# Redesigning a minibinder against an acyl-CoA thioesterase

The target is an acyl-CoA thioesterase from the FCB group.

Target sequence: MRQGESRFRVRYVESDQMGVVHHSNYIIWFEQGRTDYMREIGVDYADVEREGIFLPVAELHIRYGAPARYGDEVRVLTRVERVQSRAVTFAYEVFRADSDELLASGYTRLVAMDASGVARRLPDSIIARFADVAHAPAS

Starting binder: MSEEEEVRKEKGDDYTVRYYRDGDDFSVIVENDFARARIEMPREKFDPETAARKLIEAFEAIAETLERFAN

Predicted complex (target, then binder):
């Protein structure tokens, strides 16, 4: 599975006065899309954390194209862009579901750390799982 | 980014905010030694001040999480 897809509906409380989606909603959608996709490829956060490894976000990038509005359904496509020994980067695209208009794109870089805040190597099995999907073969 | 021009710089608690113009796009970068957040947007479709405020809020959450691990 070379990318994941999540769907969300824009709620009124997620909009500003003019019905435009607040920029922080895309960040939340990225996080949920990443969580869903990791589960689909067999990388469960709970299992990683049970081994004492945490994956906080250290870098976030969002490029906005067009606003989403109250009542829109959006599709968030998530993929592993790159995996490194101590980090993984996910890329995202957000489309308006009924028109396939690109609303936003971006990436997050997660750094593997232990509970003491020391950067740690990801387990080899996790690196292998990410690497298997990171070479964006044609889908 | 060879076409970007810095138009404003601000400091917060333990981070720096830089604002850039790149043609019709507006960018905001918030960063410290440990974390970096960036947003790019077409100026005509989004309110830059609102976008920057939300990015700073998101960065503060990221930075707080990382500080807990670094300490």
């Amino acid at each position: 599975m070379r990318q994941g897809e999540s769907r969300f509906r824009v709620r009124y409380v997620e909009s500003d006065q003019m019905g435009v989606v607040h920029h922080s909603n895309y960040i939340i959608w990225f996080e949920q899309g990443r969580t869903d996709y990791m589960r689909e490829i067999g990388v469960d956060y709970a299992d990683v954390e049970r081994e004492g490894i945490f994956l906080p976000v250290a870098e976030l990038h969002i490029r906005y194209g067009a606003p989403a509005r109250y009542g829109d359904e959006v599709r968030v496509l998530t993929r592993v862009e790159r995996v490194q020994s101590r980090a993984v980067t996910f890329a995202y695209e957000v489309f308006r579901a009924d028109s396939d208009e690109l609303l936003a794109s971006g990436y997050t870089r997660l750094v593997a750390m232990d509970a003491s805040g020391v950067a740690r190597r990801l387990p080899d099995s996790i690196i292998a799982r990410f690497a298997d999907v990171a070479h964006a073969p044609a889908s | 980014m060879s076409e970007e021009e810095e138009v404003r710089k601000e400091k917060g608690d333990d981070y720096t905010v830089r604002y850039y113009r790149d043609g019709d796009d507006f960018s905001v970068i918030v960063e410290n030694d440990f974390a970096r957040a960036r947003i790019e947007m077409p100026r005509e479709k989004f309110d830059p001040e609102t976008a920057a405020r939300k990015l700073i809020e998101a960065f503060e959450a990221i930075a707080e999480t990382l500080e807990r691990f670094a300490n």

Every structure and binding outcome here comes from computation, and none from experiment.

## The strand edge and nearby loops

What happens with R36V+I39W+F46V? On the binder's fourth strand, R36 forms a salt bridge with target E59 and I39 touches target Y64, while loop residue F46 covers target Y64 through P67. Predicted affinity falls sharply. The salt bridge goes, W39 meets target H23 and I62 instead of Y64, and V46 reaches only H23 and Y64. Lost loop coverage is one plausible cause.

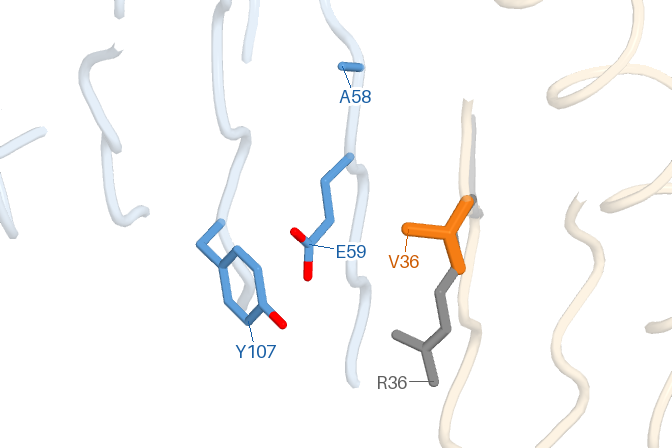
R36V beside target A58, E59 and Y107, with the old side chain gray, the new one orange and target residues blue. Each close-up shows one of several predicted models, with close polar atoms joined by dashes; the description keeps to bonds found in a majority of the models.

How does K45L+F69I fare? Loop residue K45 skims target G65 through P67; on the helix, F69 rests against target F54, P56 and M113 and hydrogen-bonds to G117 through its backbone. Predicted affinity falls. I69 trades M113 and G117 for A115, and binder F46 slips off target G65 and A66. L45 gains nothing, so the loop may be less well seated.

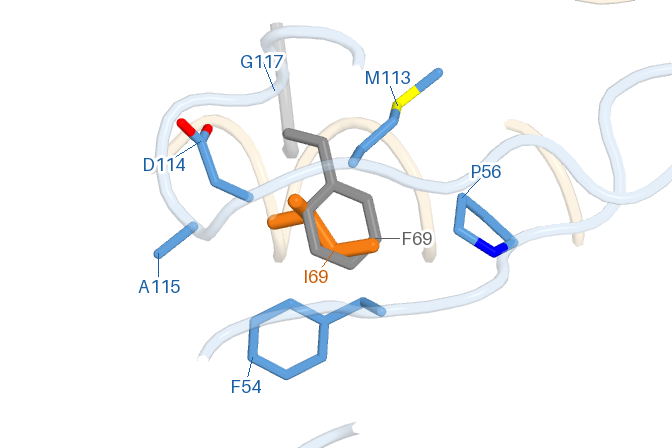
F69I with target F54, P56, M113 and G117.

Does F34H+A35G matter, when both residues only graze target A58 at the strand's start? Predicted affinity drops steeply. Their own contacts hardly change and do not explain it. Elsewhere, binder F46 loses target G65 and F69 loses its bond to G117; perhaps flexible glycine loosens the fold.

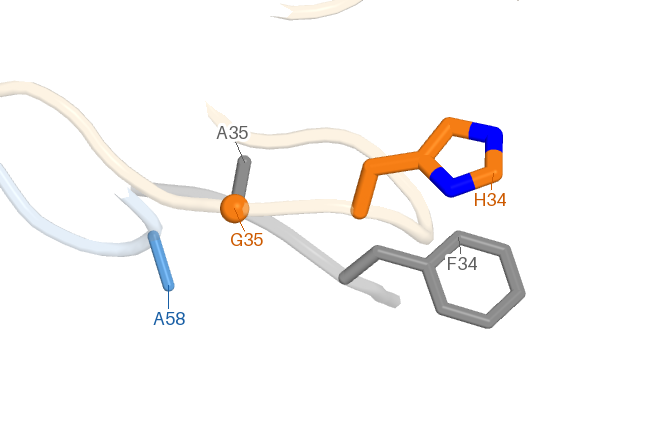
F34H+A35G near target A58.

What about R36Y+K54H, replacing the partner of target E59 and a helix lysine lying against target H22 and H23? Predicted affinity holds about level, and the starting design remains the current lead. Y36 touches target H61, while H54 hydrogen-bonds to H22 and the backbone of H23. These bonds may offset the lost salt bridge.

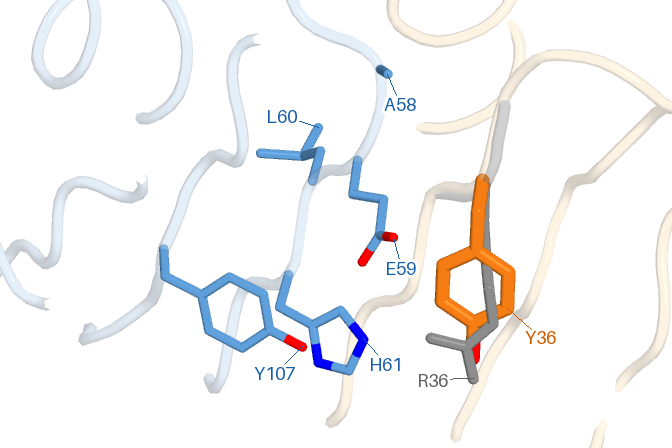
R36Y with target A58, E59, L60 and H61.

Where does R36W+A51I take us? It changes the E59 partner again, along with a small helix residue touching target H23. The result is a large fall in predicted affinity. W36 lies against E59 without a salt bridge, and I51 contacts target Y64 instead of H23. The branched side chain may crowd a space that suits alanine.

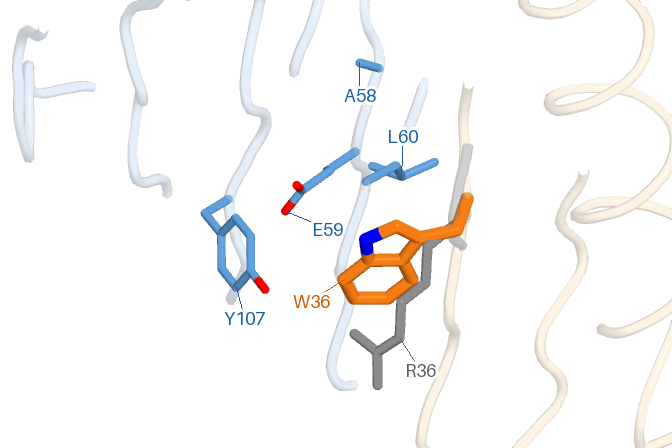
R36W beside target A58, E59 and L60.

And R36W+K45I, which pairs that tryptophan with a replacement for the lysine skimming the target's loop? Predicted affinity declines. W36 hydrogen-bonds to target E59 and I45 settles against P67, so added contacts do not guarantee a gain. Both steps that make position 45 hydrophobic lose ground, though neither isolates it.

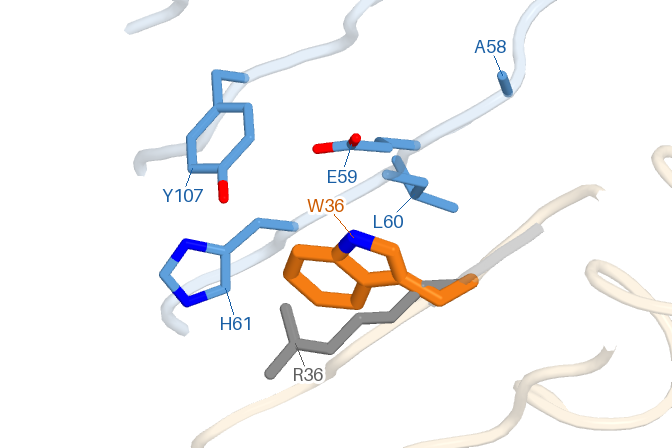
R36W with target E59, L60 and H61.

What follows from R36W+I39Y, replacing the strand residues that meet target E59 and Y64? Predicted affinity falls a long way. Y39 keeps Y64, reaches target I62 and hydrogen-bonds to H23, but binder F46 loses target G65. Like tryptophan earlier, a ring at 39 may be too bulky, although W36 could share the blame.

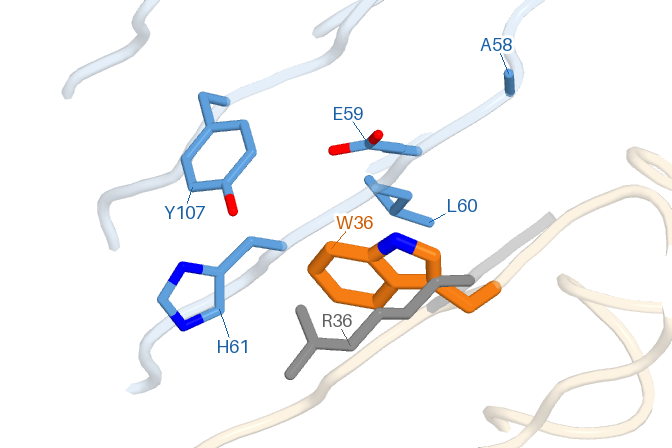
R36W near target A58, E59 and Y107.

## The helix and its neighbors

How does the helix tip respond to F69I+A70K? F69 lies on target F54, P56 and M113, and A70 brushes G117. Predicted affinity is essentially unchanged, and the pair is not kept. I69 retains F54 and P56, while K70 only skirts target A115 through G117. An aromatic ring appears dispensable at 69.

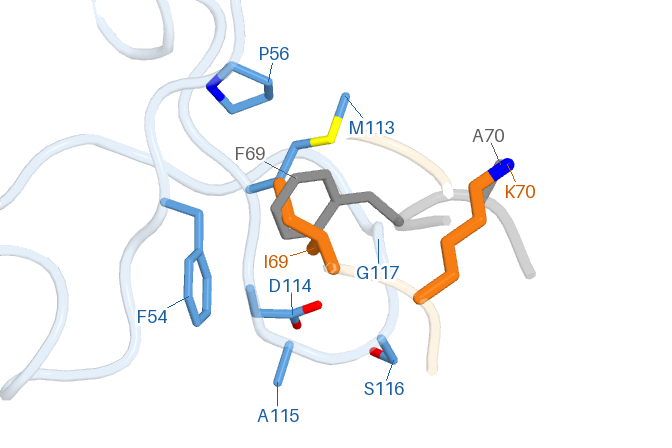
F69I+A70K with target F54, P56 and M113 through G117.

What does reversing charges with R38E+K54E do? Strand residue R38 lies against target H61, and K54 against H22 and H23. Predicted affinity rises, and this becomes the current lead. E38 keeps the strand pairing and the H61 contact, while E54 hydrogen-bonds to H22 and the backbone of H23 and S24. A carboxylate suits the free backbone NH groups at the start of a helix, a likely contribution, though E38 may also help.

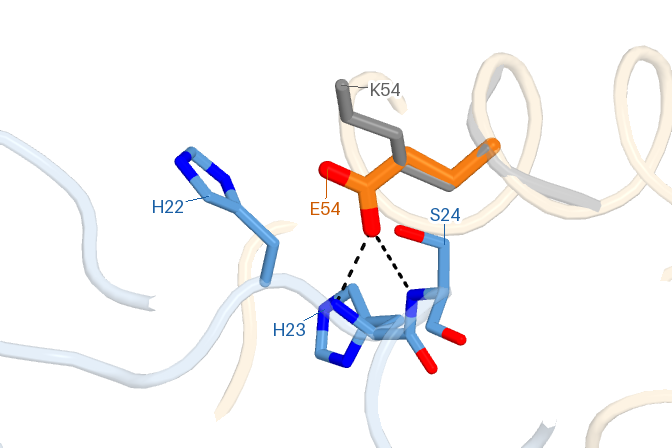
K54E with target H22, H23 and S24.

Now, what of A35Q+T65V+F69Y? A35 and helix residue T65 lightly touch target A58 and P56, respectively; F69 here meets F54, P56, A115 and G117. Predicted affinity plunges. Q35 bonds to the backbone of target V57, but V65 has no lasting contact, Y69 keeps only F54, and binder I62 and L66 lose target L60 and M113. The helix seems to shift off its hydrophobic bed.

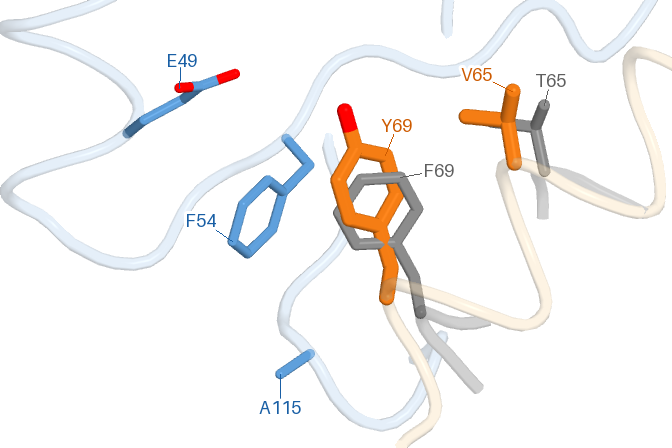
F69Y+T65V with target E49, F54 and A115, the old binder superimposed on the new pose.

## The strand and the loop around Y64

What comes of R36M+I39M? In the current lead, R36 pairs with the backbone of target A58 and L60 but no longer bridges to E59, and I39 touches Y64. Predicted affinity climbs, and both edits are carried forward. M36 keeps the pairing and lies along E59, M39 holds Y64, and binder I62 gains target A58. Flexible, unbranched methionines may fit where rings did not.

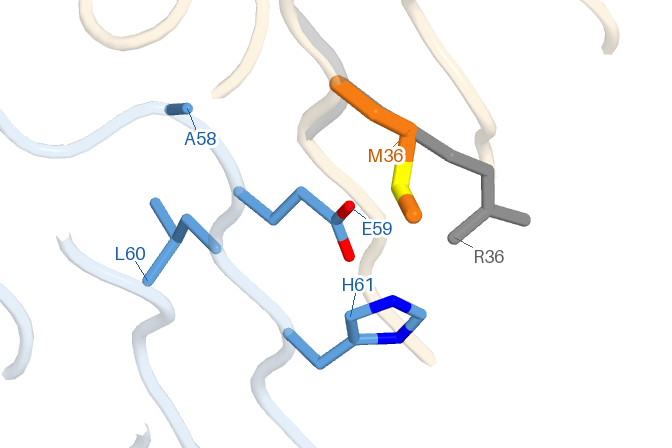
R36M with target A58 through H61.

How about the loop edits D33P+F46H? D33 has no persistent target contact, whereas F46 now spans target H23 and Y64 through P67. There is a steep fall in predicted affinity. H46 hydrogen-bonds to H23 and the G65 backbone but loses A66. As with valine, giving up phenylalanine's broad nonpolar face probably costs, though P33 could also strain its loop.

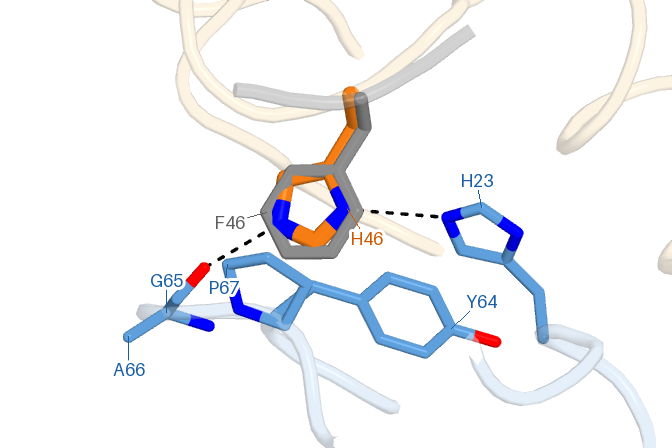
F46H with target H23 and Y64 through P67.

## Along the helix face

What is the effect of E54R+A70F? E54 bonds to the backbone of target H23 and S24, and A70 grazes S116 and G117. Predicted affinity goes down. F70 gains target M113 and G117, but R54 merely touches S24. Arginine cannot accept hydrogen bonds as glutamate does, which likely outweighs the added packing.

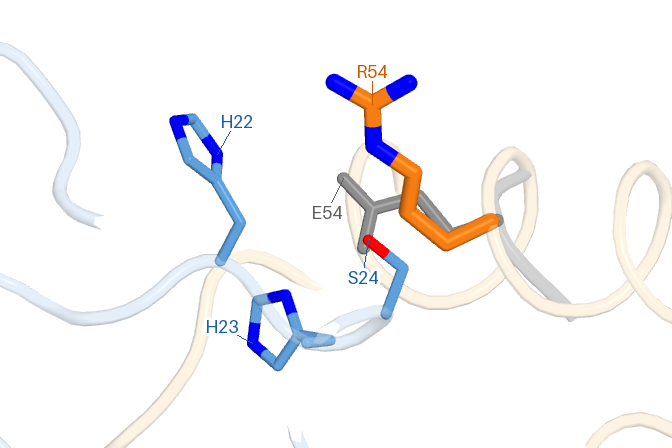
E54R with target H22, H23 and S24.

What if we make E38Q+L55Y, where E38 rests against target H61 and helix residue L55 just reaches L60? Predicted affinity falls heavily. Q38 adds a hydrogen bond to H61 and Y55 meets target I27 and I62, yet binder I62 loses target A58. Tyrosine may wedge the helix away, or the lost charge may matter.

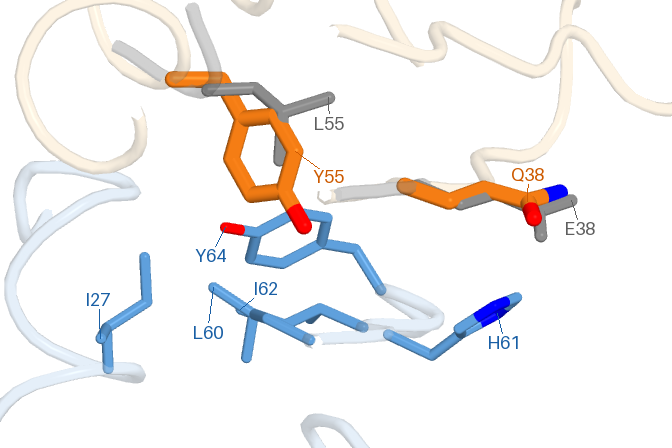
E38Q+L55Y with target I27, L60, H61, I62 and Y64.

How does E54L+L66M turn out? E54 holds the target backbone at H23 and S24, and L66 sits against P56, A58 and M113. Predicted affinity slips below the current lead's. L54 still touches H23 but has no side-chain hydrogen bonds, and M66 loses A58. This again suggests that position 54 benefits from an acceptor.

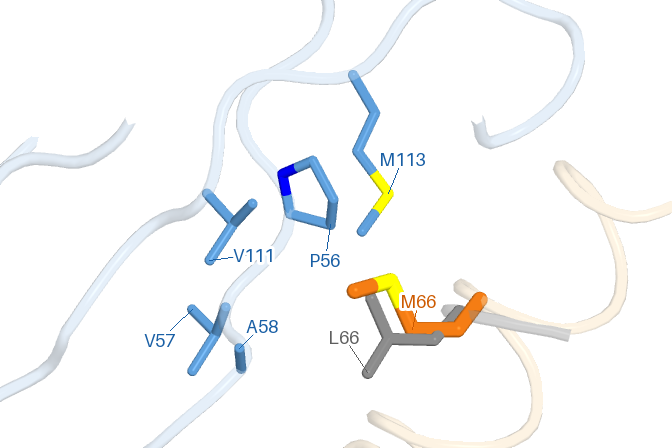
L66M with target P56, V57, A58 and M113.

What happens with M41F+I62V? Strand residue M41 touches target Y64, and the binder's I62 nestles against target V57, A58 and L60. Predicted affinity drops markedly. F41 keeps Y64, though binder F46 loses target G65, and V62 only brushes V57. Removing a single carbon probably leaves a gap in the hydrophobic center.

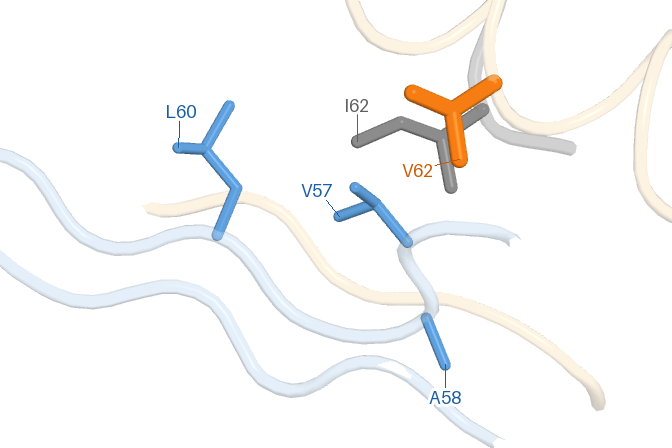
Binder I62V with target V57, A58 and L60.

And E4R+M41L+F69I? E4 makes no steady contact, M41 meets target Y64, and F69 touches F54, P56 and A115 and bonds to G117. Predicted affinity rises, making this the current lead. R4 stays clear of the target, L41 keeps Y64, and I69 retains just F54 and P56. The contacts do not explain the gain, and F69I has now accompanied a fall, a tie and a rise, so it cannot take the credit alone.

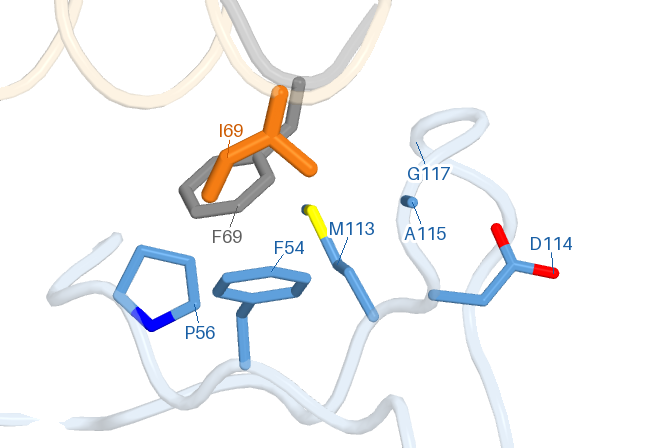
F69I with target F54, P56, A115 and G117.

## What the target asks of a binder

The best design carries E4R+R36M+R38E+I39M+M41L+K54E+F69I. Its predicted affinity is far above the start's, and its interface is modelled with confidence.

Final binder: MSEREEVRKEKGDDYTVRYYRDGDDFSVIVENDFAMAEMELPREKFDPETAARELIEAFEAIAETLERIAN

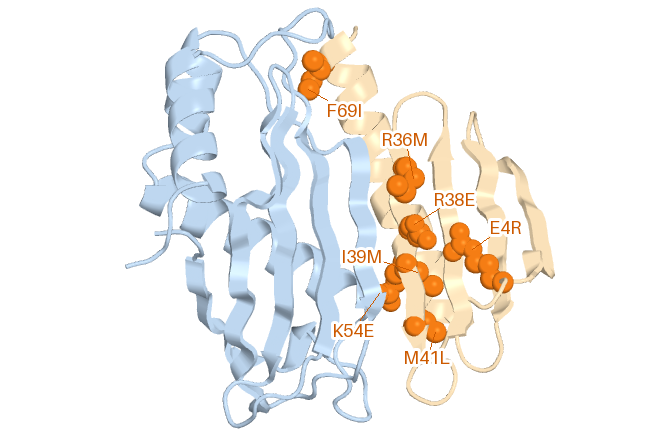
The final complex, target pale blue and binder pale orange, with side chains that differ from the start as orange spheres.

The predictions favor a binder strand whose positions 36, 38 and 40 pair with the target backbone from A58 to Y64, with methionine at 36, glutamate at 38 beside target H61, and E40 bridging to target R63. Around target Y64, they favor aliphatic side chains at 39 and 41 and phenylalanine at 46.

On the binder's helix, they favor a small residue at 51, glutamate at 54 for the target's H23 and S24 backbone, and hydrophobic I62, L66 and I69 over target F54, P56 through A58, L60 and M113.

Since edits always came in groups, the warnings are tentative. The predictions argue against tryptophan at 36, rings at 39, 41 or 55, hydrophobic replacements at 45, arginine or leucine at 54, tyrosine at 69, and shrinking the side chains at 35, 46 or 62.